Biochemist: The surface our nanobody covers is a largely helical face of a LysR family transcriptional regulator from Treponema phagedenis.

The target, possibly a single domain, is: MKNKFNHYIKITLVNENKFFGPGVYDLLTLIKKEGAIKTAAQKMGLSYSKALKMIGNMEKELGSKIVDRKSGGITGGESTLTEYAEQFLENYKKFEEEVKSYSEKIFNKYF

The starting nanobody is: EVQLVESGGGLVQAGGFLRLSCELRGSILSAYTMAWFRQAPGKEREFVAGMNSDGATEEFVKGRFTISRDNAKSTVYLQMSSLKPEDTAIYFCARSLLRRITPPPDLYDYWGRGTQVTVSS

Folding the sequences together gives this model.
């Protein structure tokens, strides 16, 4: 079927509450690249407190540490992703790509 | 292997139009933020237009340049109209590390080789 519209999929992960989607993905990706939560938050236009809340919510819902922080310094200290968090990001990336690949196939089947 | 292949550049007269294409190979287009940049001789590479993974767009040359994508063809487009000599540049397609924001150039992990657009008066 040929048509003049598209579709988009936003994948949000839920346990008791929603805890992960494209926004948290970008935050963690930037923390990995920048080595600091505050710098990552600034690049996203988020307050530091909002970024901490997003990380804390993910940790609560998963029962696992996501960011290893070393306190001190002007920028809120050094921050690295845990091994668990890096694997989680890679798994989400693969999941998202497979879902979106399949959705493009079946979208064209019905529309 | 991820590759970006631009096409559709060329020589066009002022007031004309052109559509650039950028095929993303080895990856799923709809998962990524994509952008067009341009670089005129002797100038810094500048943002032209971007589209995040949700389909939201940002366009620097408003009213004249429009970004779009066809996910089934794994292709991003830049529709250029009312072209002016000052639009003469190499146009590059880029894929971001990020999903939602259209970041500065250092946060793009893949770049095409570019396609030349030359606008004559």
């Amino acid at each position: 079927m040929k048509n003049k519209f598209n579709h988009y999929i936003k994948i949000t992960l839920v346990n008791e509450n929603k805890f992960f989607g494209p926004g948290v993905y970008d935050l963690l990706t930037l923390i990995k690249k920048e080595g600091a939560i505050k710098t990552a938050a600034q690049k996203m236009g988020l307050s530091y407190s909002k970024a901490l809340k997003m990380i804390g919510n993910m940790e609560k819902e998963l029962g696992s540490k996501i960011v290893d922080r070393k306190s001190g310094g002007i920028t809120g200290g050094e921050s690295t992703l845990t091994e668990y968090a890096e694997q989680f990001l890679e798994n989400y990336k693969k999941f998202e790509e497979e879902v979106k690949s399949y959705s493009e196939k079946i979208f064209n089947k019905y529309f | 292997e991820v590759q970006l292949v631009e096409s559709g550049g060329g020589l066009v007269q002022a007031g004309g139009f052109l559509r650039l294409s950028c095929e993303l190979r080895g990856s799923i287009l709809s998962a990524y933020t994509m952008a067009w940049f341009r670089q005129a001789p002797g100038k810094e590479r500048e943002f032209v237009a971007g589209m995040n993974s949700d389909g939201a767009t940002e366009e620097f040359v408003k009213g004249r340049f429009t970004i779009s994508r066809d996910n089934a063809k794994s292709t991003v487009y830049l529709q250029m109209s009312s072209l002016k000599p000052e639009d003469t540049a190499i146009y590059f397609c880029a894929r971001s590390l990020l999903r939602r924001i259209t970041p500065p150039p250092d946060l793009y992990d893949y770049w095409g080789r570019g396609t030349q657009v030359t606008v004559s008066s």

Structural biologist: That face mixes charged side chains with hydrophobic patches. The binder's CDR3 lies against the target's P22, Y25, D26, T29 and L30, and its CDR1 against the target's E97, K100 and S101. Numbering is sequential along each chain, without an antibody scheme. All the structures and outcomes here are computed predictions about the interface, not measurements.

Biochemist: The first candidate carries D54A in CDR2. Which is predicted to bind more strongly, it or the starting design?

Structural biologist: The candidate, by far, so it becomes the running best. Either side chain only grazes the target's Y8, so direct contact explains little. Perhaps alanine avoids the cost of partly shielding a charge from water. Elsewhere, the binder's S53 gains a hydrogen bond to the target's K100, and its D106 a backbone hydrogen bond to the target's K33.

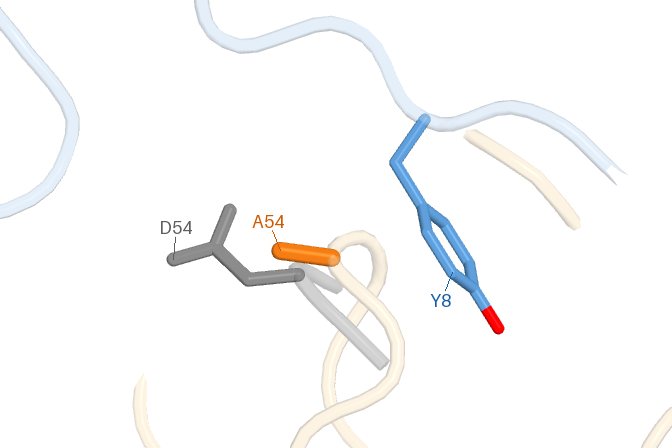
D54A beside the target's Y8, with the old side chain gray, the new one orange and target residues blue. Throughout, dashed lines are the polar contacts of just the one model drawn; a bond that most other predictions lack is treated as absent in the text.

Biochemist: With Y32I in CDR1 and L98Y in CDR3, would you expect a stronger or weaker binder?

Structural biologist: Much weaker, with no reliable placement on the target. Isoleucine cannot keep the tyrosine's hydrogen bond to the target's E97, and a ring at 98 may be too bulky where leucine rests against the target's D26, T29 and L30. Either replacement could be responsible.

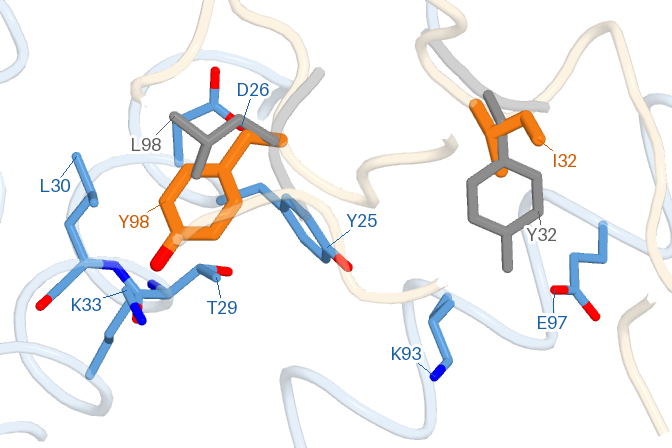
L98Y and Y32I laid onto the earlier pose, near the target's D26, T29, L30 and E97.

Biochemist: Do Y32S, A54S and L98A together help or hurt predicted binding?

Structural biologist: They hurt badly, and the docking is uncertain. Serine at 32 is probably too short to reach the target's E97, alanine at 98 offers the target's T29 and L30 little surface, and 54 turns polar near the target's Y8. Their effects cannot be separated.

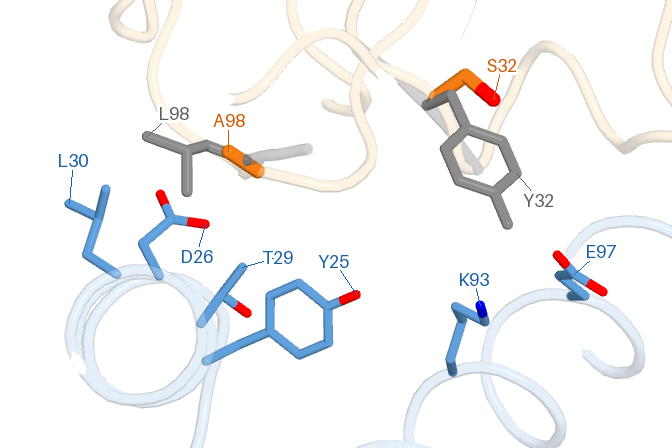
L98A and Y32S laid onto the earlier pose, near the target's T29, L30 and E97.

Biochemist: Will R100F and L107V, both in CDR3, let the binder engage more strongly?

Structural biologist: No, far less strongly in the prediction. The binder's R100 hydrogen-bonds through its backbone to the target's D26, and also bonds to the backbone of the target's M44. Phenylalanine touches the target's L30 and M44 but keeps neither bond, while valine at 107 still meets the target's K33. The lost bonds are a plausible cause, though CDR1 and CDR2 contacts also shift.

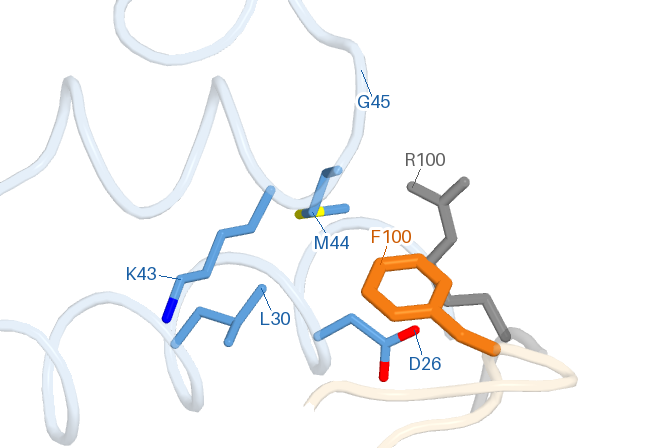
R100F with the target's D26, L30 and M44.

Biochemist: Rank I28L in CDR1, with R99Y and P104R in CDR3, against the running best.

Structural biologist: The candidate is predicted to be stronger and takes over. Leucine at 28 extends contact from the target's S101 to its E97 and K100. At 99, tyrosine trades a salt bridge with the target's E96 for hydrogen bonds to its K93 and E96, keeps the backbone bond to its D26, and spreads over its P22, Y25 and Y92, a patch suited to a ring. Arginine at 104 meets the target's K43 despite their like charges, where proline had no lasting contact. Credit goes to the set.

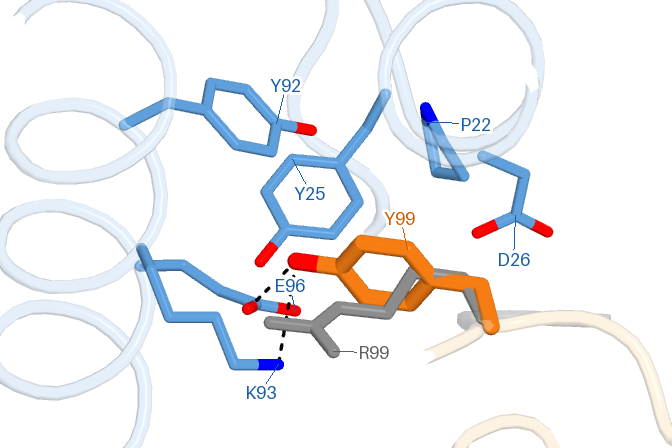
R99Y among the target's P22, Y25, D26, Y92, K93 and E96.

Biochemist: With S53D in CDR2 and D106S in CDR3, do you expect stronger or weaker binding?

Structural biologist: Stronger, and both carry forward. Serine at 53 only skims the target, whereas aspartate forms a salt bridge with the target's K100 and a hydrogen bond to its Y8, albeit near its acidic E96. Serine at 106 keeps the backbone bond to the target's K33 and removes a negative charge beside its E34. Either change may account for the gain.

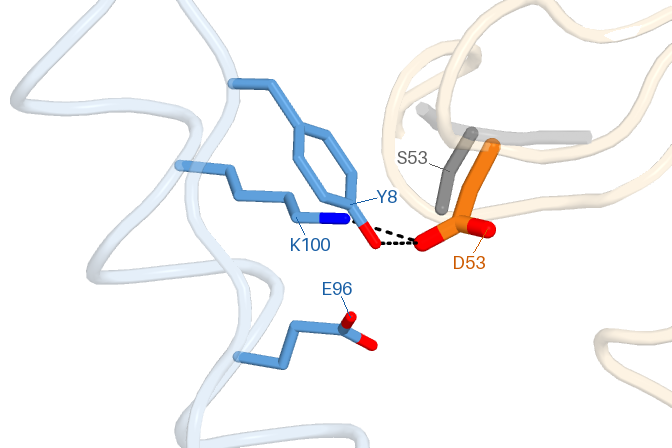
S53D with the target's Y8, E96 and K100.

Biochemist: Say whether L28H and A31K in CDR1 help or hurt.

Structural biologist: They hurt predicted binding greatly. Histidine at 28 merely brushes the target's S101, giving up leucine's broad contact. Lysine at 31 bonds to the target's S101 and E97 backbone, but alanine's backbone bond to the target's K93 disappears. The binder's S30 and D53 also lose hydrogen bonds, suggesting that the pair unsettles its surroundings.

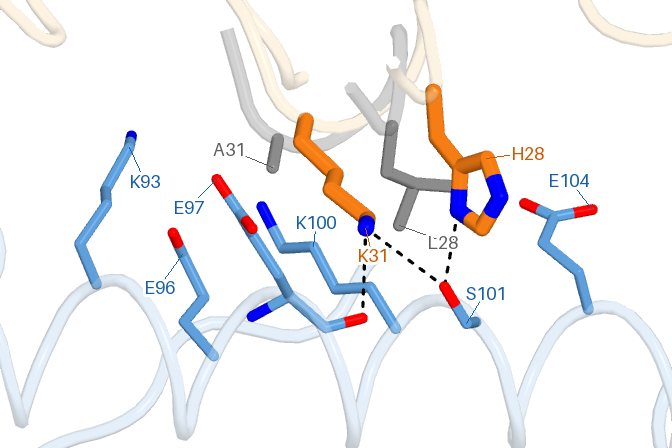
A31K and L28H near the target's K93, E97, K100 and S101.

Biochemist: Will S27E in CDR1 and L107Y in CDR3 tighten the interaction?

Structural biologist: No, it is predicted to be far weaker, with no dependable binding arrangement. Position 27 sits near the target's E97, which could repel glutamate. Tyrosine might crowd the spot where leucine at 107 leans on the target's L30 and K33. Both explanations are guesses.

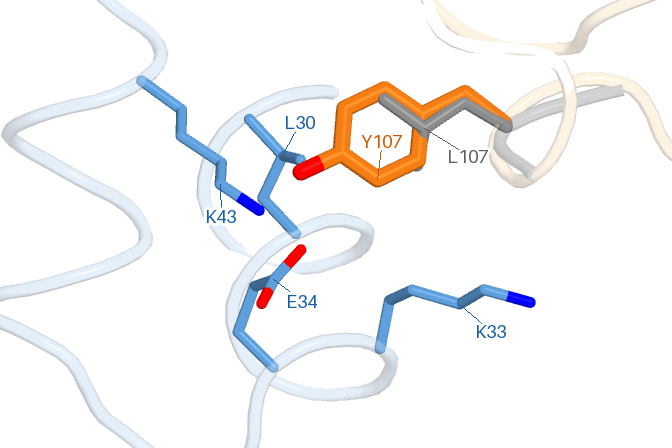
L107Y laid onto the earlier pose, near the target's L30 and K33.

Biochemist: How does Y32M alone rank against the running best?

Structural biologist: The running best is predicted to bind more strongly. Methionine still lies against the target's K93 and E97 but loses the hydrogen bond to that glutamate. This suggests that tyrosine's hydroxyl adds something that nonpolar contact cannot supply.

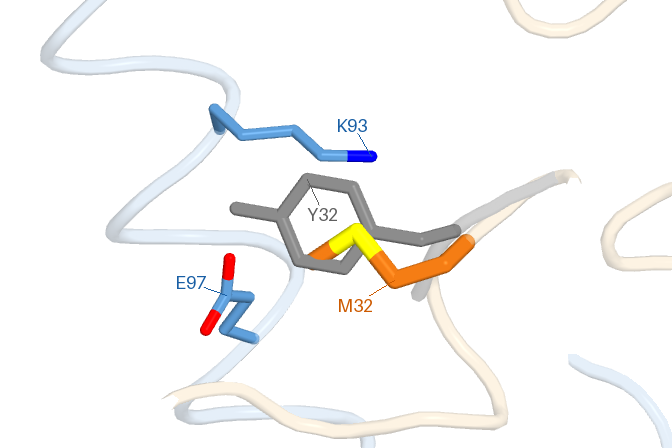
Y32M with the target's K93 and E97.

Biochemist: If A54D restores the original aspartate, is the binder stronger or weaker?

Structural biologist: Weaker, as modelled. Both residues touch the target's Y8, so the contacts do not explain it. Aspartate gains no charged partner and now neighbours the binder's own D53, which may be costly. Alanine is favored in both backgrounds.

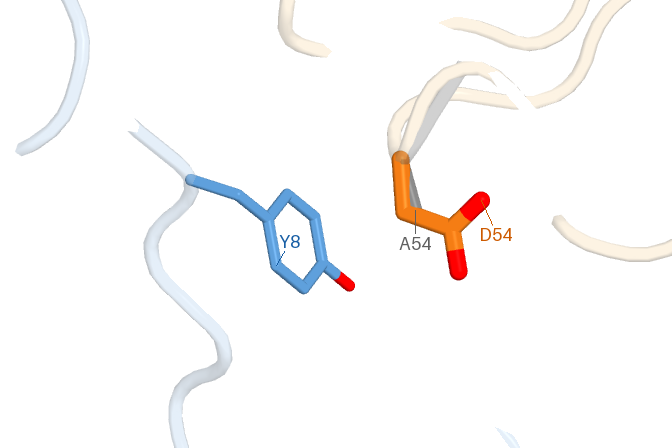
A54D beside the target's Y8.

Biochemist: Does L97I in CDR3 help or hurt?

Structural biologist: Neither; predicted binding is about the same, so leucine stays. It grazes the target's Y25 and T29, while isoleucine sits more firmly against that threonine. This peripheral position seems to accept either hydrophobic shape.

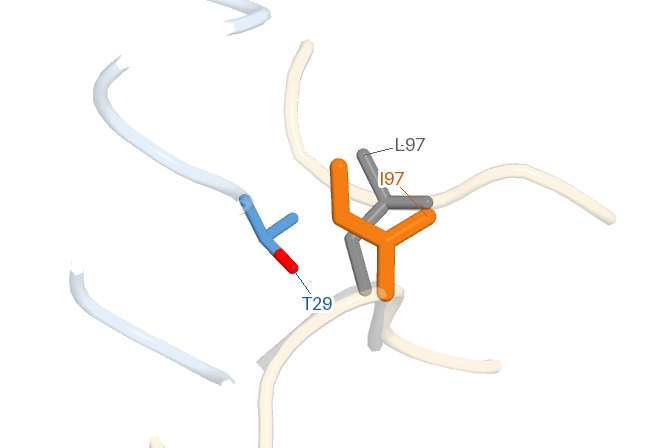
L97I beside the target's T29.

Biochemist: Will L98R let the binder engage more strongly?

Structural biologist: No, the prediction is far weaker and cannot settle on a placement. The target's D26 might look like a partner for arginine, but leucine also covers the target's T29 and L30. A long, charged side chain probably suits that partly nonpolar surface poorly, and here the replacement acts alone.

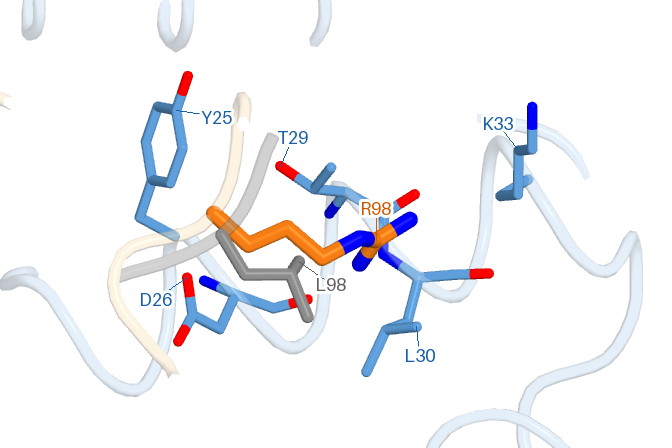
L98R laid onto the earlier pose, near the target's D26, T29 and L30.

Biochemist: Rank L97K with S106L against the running best.

Structural biologist: The running best is far stronger in the prediction, and the candidate's position is unresolved. Lysine brings a charge near the target's Y25 and T29. Leucine could in principle keep serine's backbone bond to the target's K33, but its bulk may interfere. Neither can be singled out.

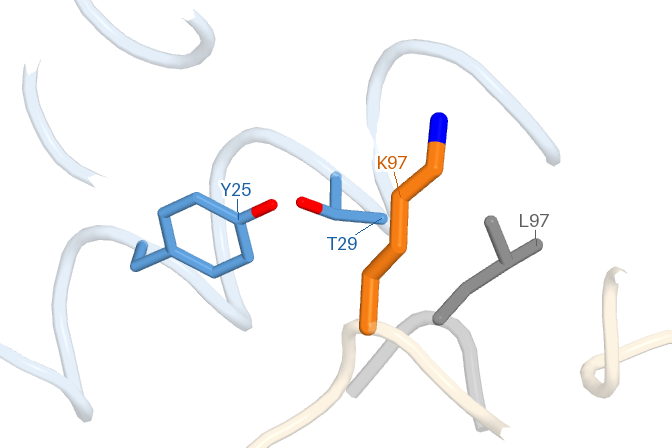
L97K laid onto the earlier pose, near the target's Y25 and T29.

Biochemist: With L98V, S106R and L107I, would you expect a stronger or weaker binder?

Structural biologist: Far weaker, without a trustworthy docking. Both leucines touch the target's L30, and valine and isoleucine branch closer to the backbone, which may spoil that fit. Arginine at 106 could also be repelled by the target's K33. The causes remain entangled.

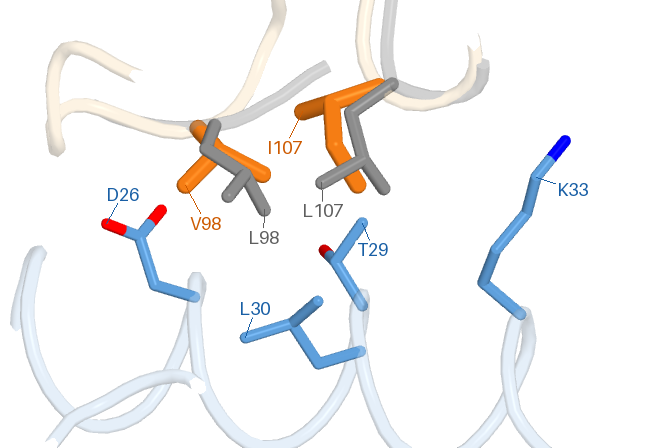
L98V and L107I laid onto the earlier pose, near the target's T29, L30 and K33.

Biochemist: Do S30E in CDR1 and L98K help or hurt?

Structural biologist: They hurt predicted binding severely, and no convincing complex emerges. The binder's S30 hydrogen-bonds to the target's E104 and, through its backbone, to the target's K100. Glutamate there would put two acids together. Lysine at 98 may share arginine's difficulty beside the target's L30, though it is not tested alone.

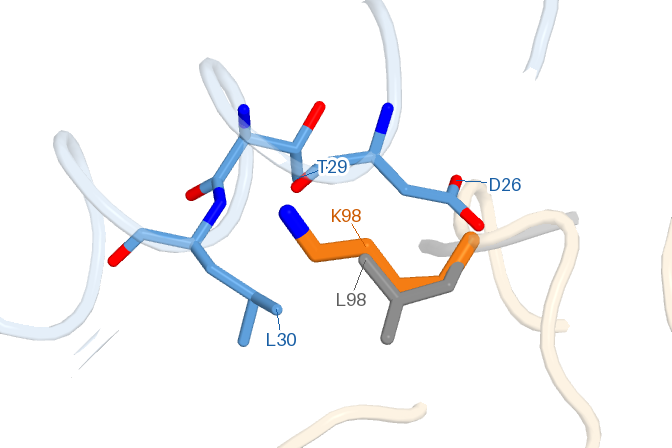
L98K laid onto the earlier pose, near the target's D26, T29 and L30.

Biochemist: Will Y99F strengthen the binder's hold?

Structural biologist: No, it is predicted to bind about as strongly, and tyrosine stays. Phenylalanine keeps the ring contacts with the target's P22, Y25 and Y92 and the backbone bond to its D26. Hydrogen bonds to the target's K93 and E96 vanish, as does the backbone bond from the binder's S30. The ring apparently matters more than the hydroxyl here.

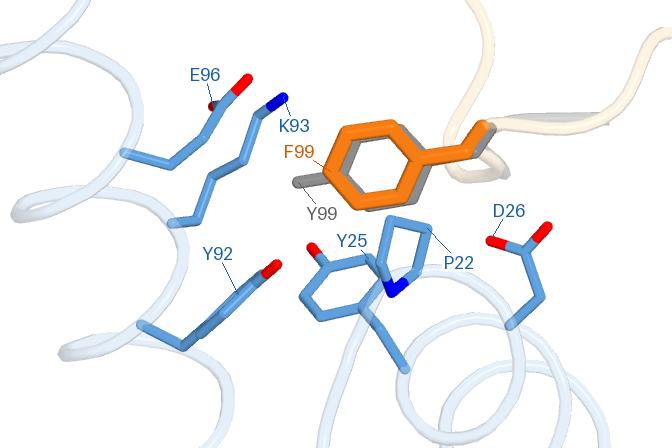
Y99F among the target's P22, Y25, D26, Y92, K93 and E96.

Biochemist: How does S30H with S106Q rank against the running best?

Structural biologist: Far lower in predicted binding, with its placement in doubt. Both replacements enlarge serines that sit within hydrogen-bonding distance of the target, at its K100 and E104 for position 30 and its K33 for 106. Crowding is plausible at either site.

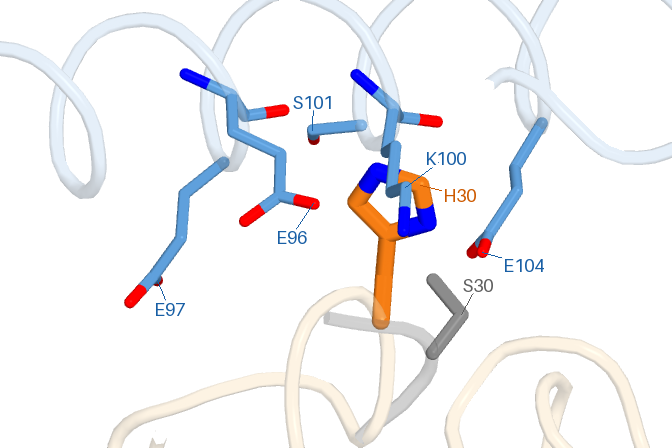
S30H laid onto the earlier pose, near the target's K100 and E104.

Biochemist: Which design is best overall?

Structural biologist: The one combining I28L, S53D, D54A, R99Y, P104R and D106S. It is predicted to bind far more strongly than the start, with a confidently modelled interface.

Its sequence is: EVQLVESGGGLVQAGGFLRLSCELRGSLLSAYTMAWFRQAPGKEREFVAGMNDAGATEEFVKGRFTISRDNAKSTVYLQMSSLKPEDTAIYFCARSLLYRITPRPSLYDYWGRGTQVTVSS

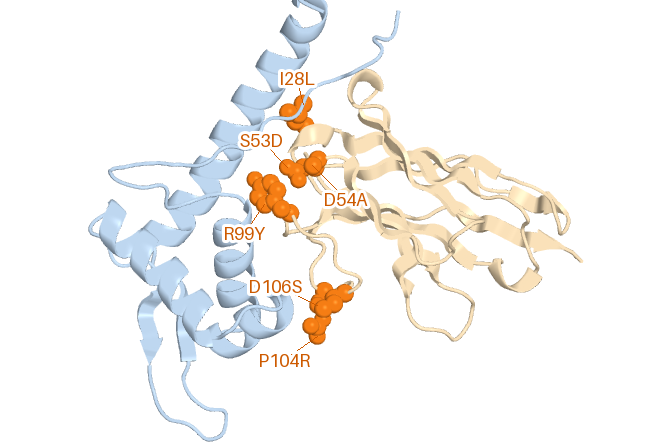
The whole final complex, with the target pale blue, the binder pale orange and side chains that differ from the start as orange spheres.

Biochemist: So what does this target want from a binder?

Structural biologist: In CDR3, the predictions favor leucines at 98 and 107 around the target's L30, an aromatic ring at 99 over its P22, Y25 and Y92, and arginine at 100 reaching its M44 backbone. Backbone bonds to the target's D26 and K33 accompany these, with a small serine at 106.

In CDR1, they favor leucine at 28, small residues at 30 and 31, and tyrosine at 32 bonding to the target's E97. In CDR2, they favor aspartate at 53 facing the target's K100, and alanine at 54. Many of these preferences rest on combined replacements and remain tentative.

The clearest things to avoid are arginine at 98, aspartate at 54 and losing the hydrogen bond at 32. More cautiously, the predictions also discourage resizing the leucine at 98 or enlarging the serines at 30 and 106.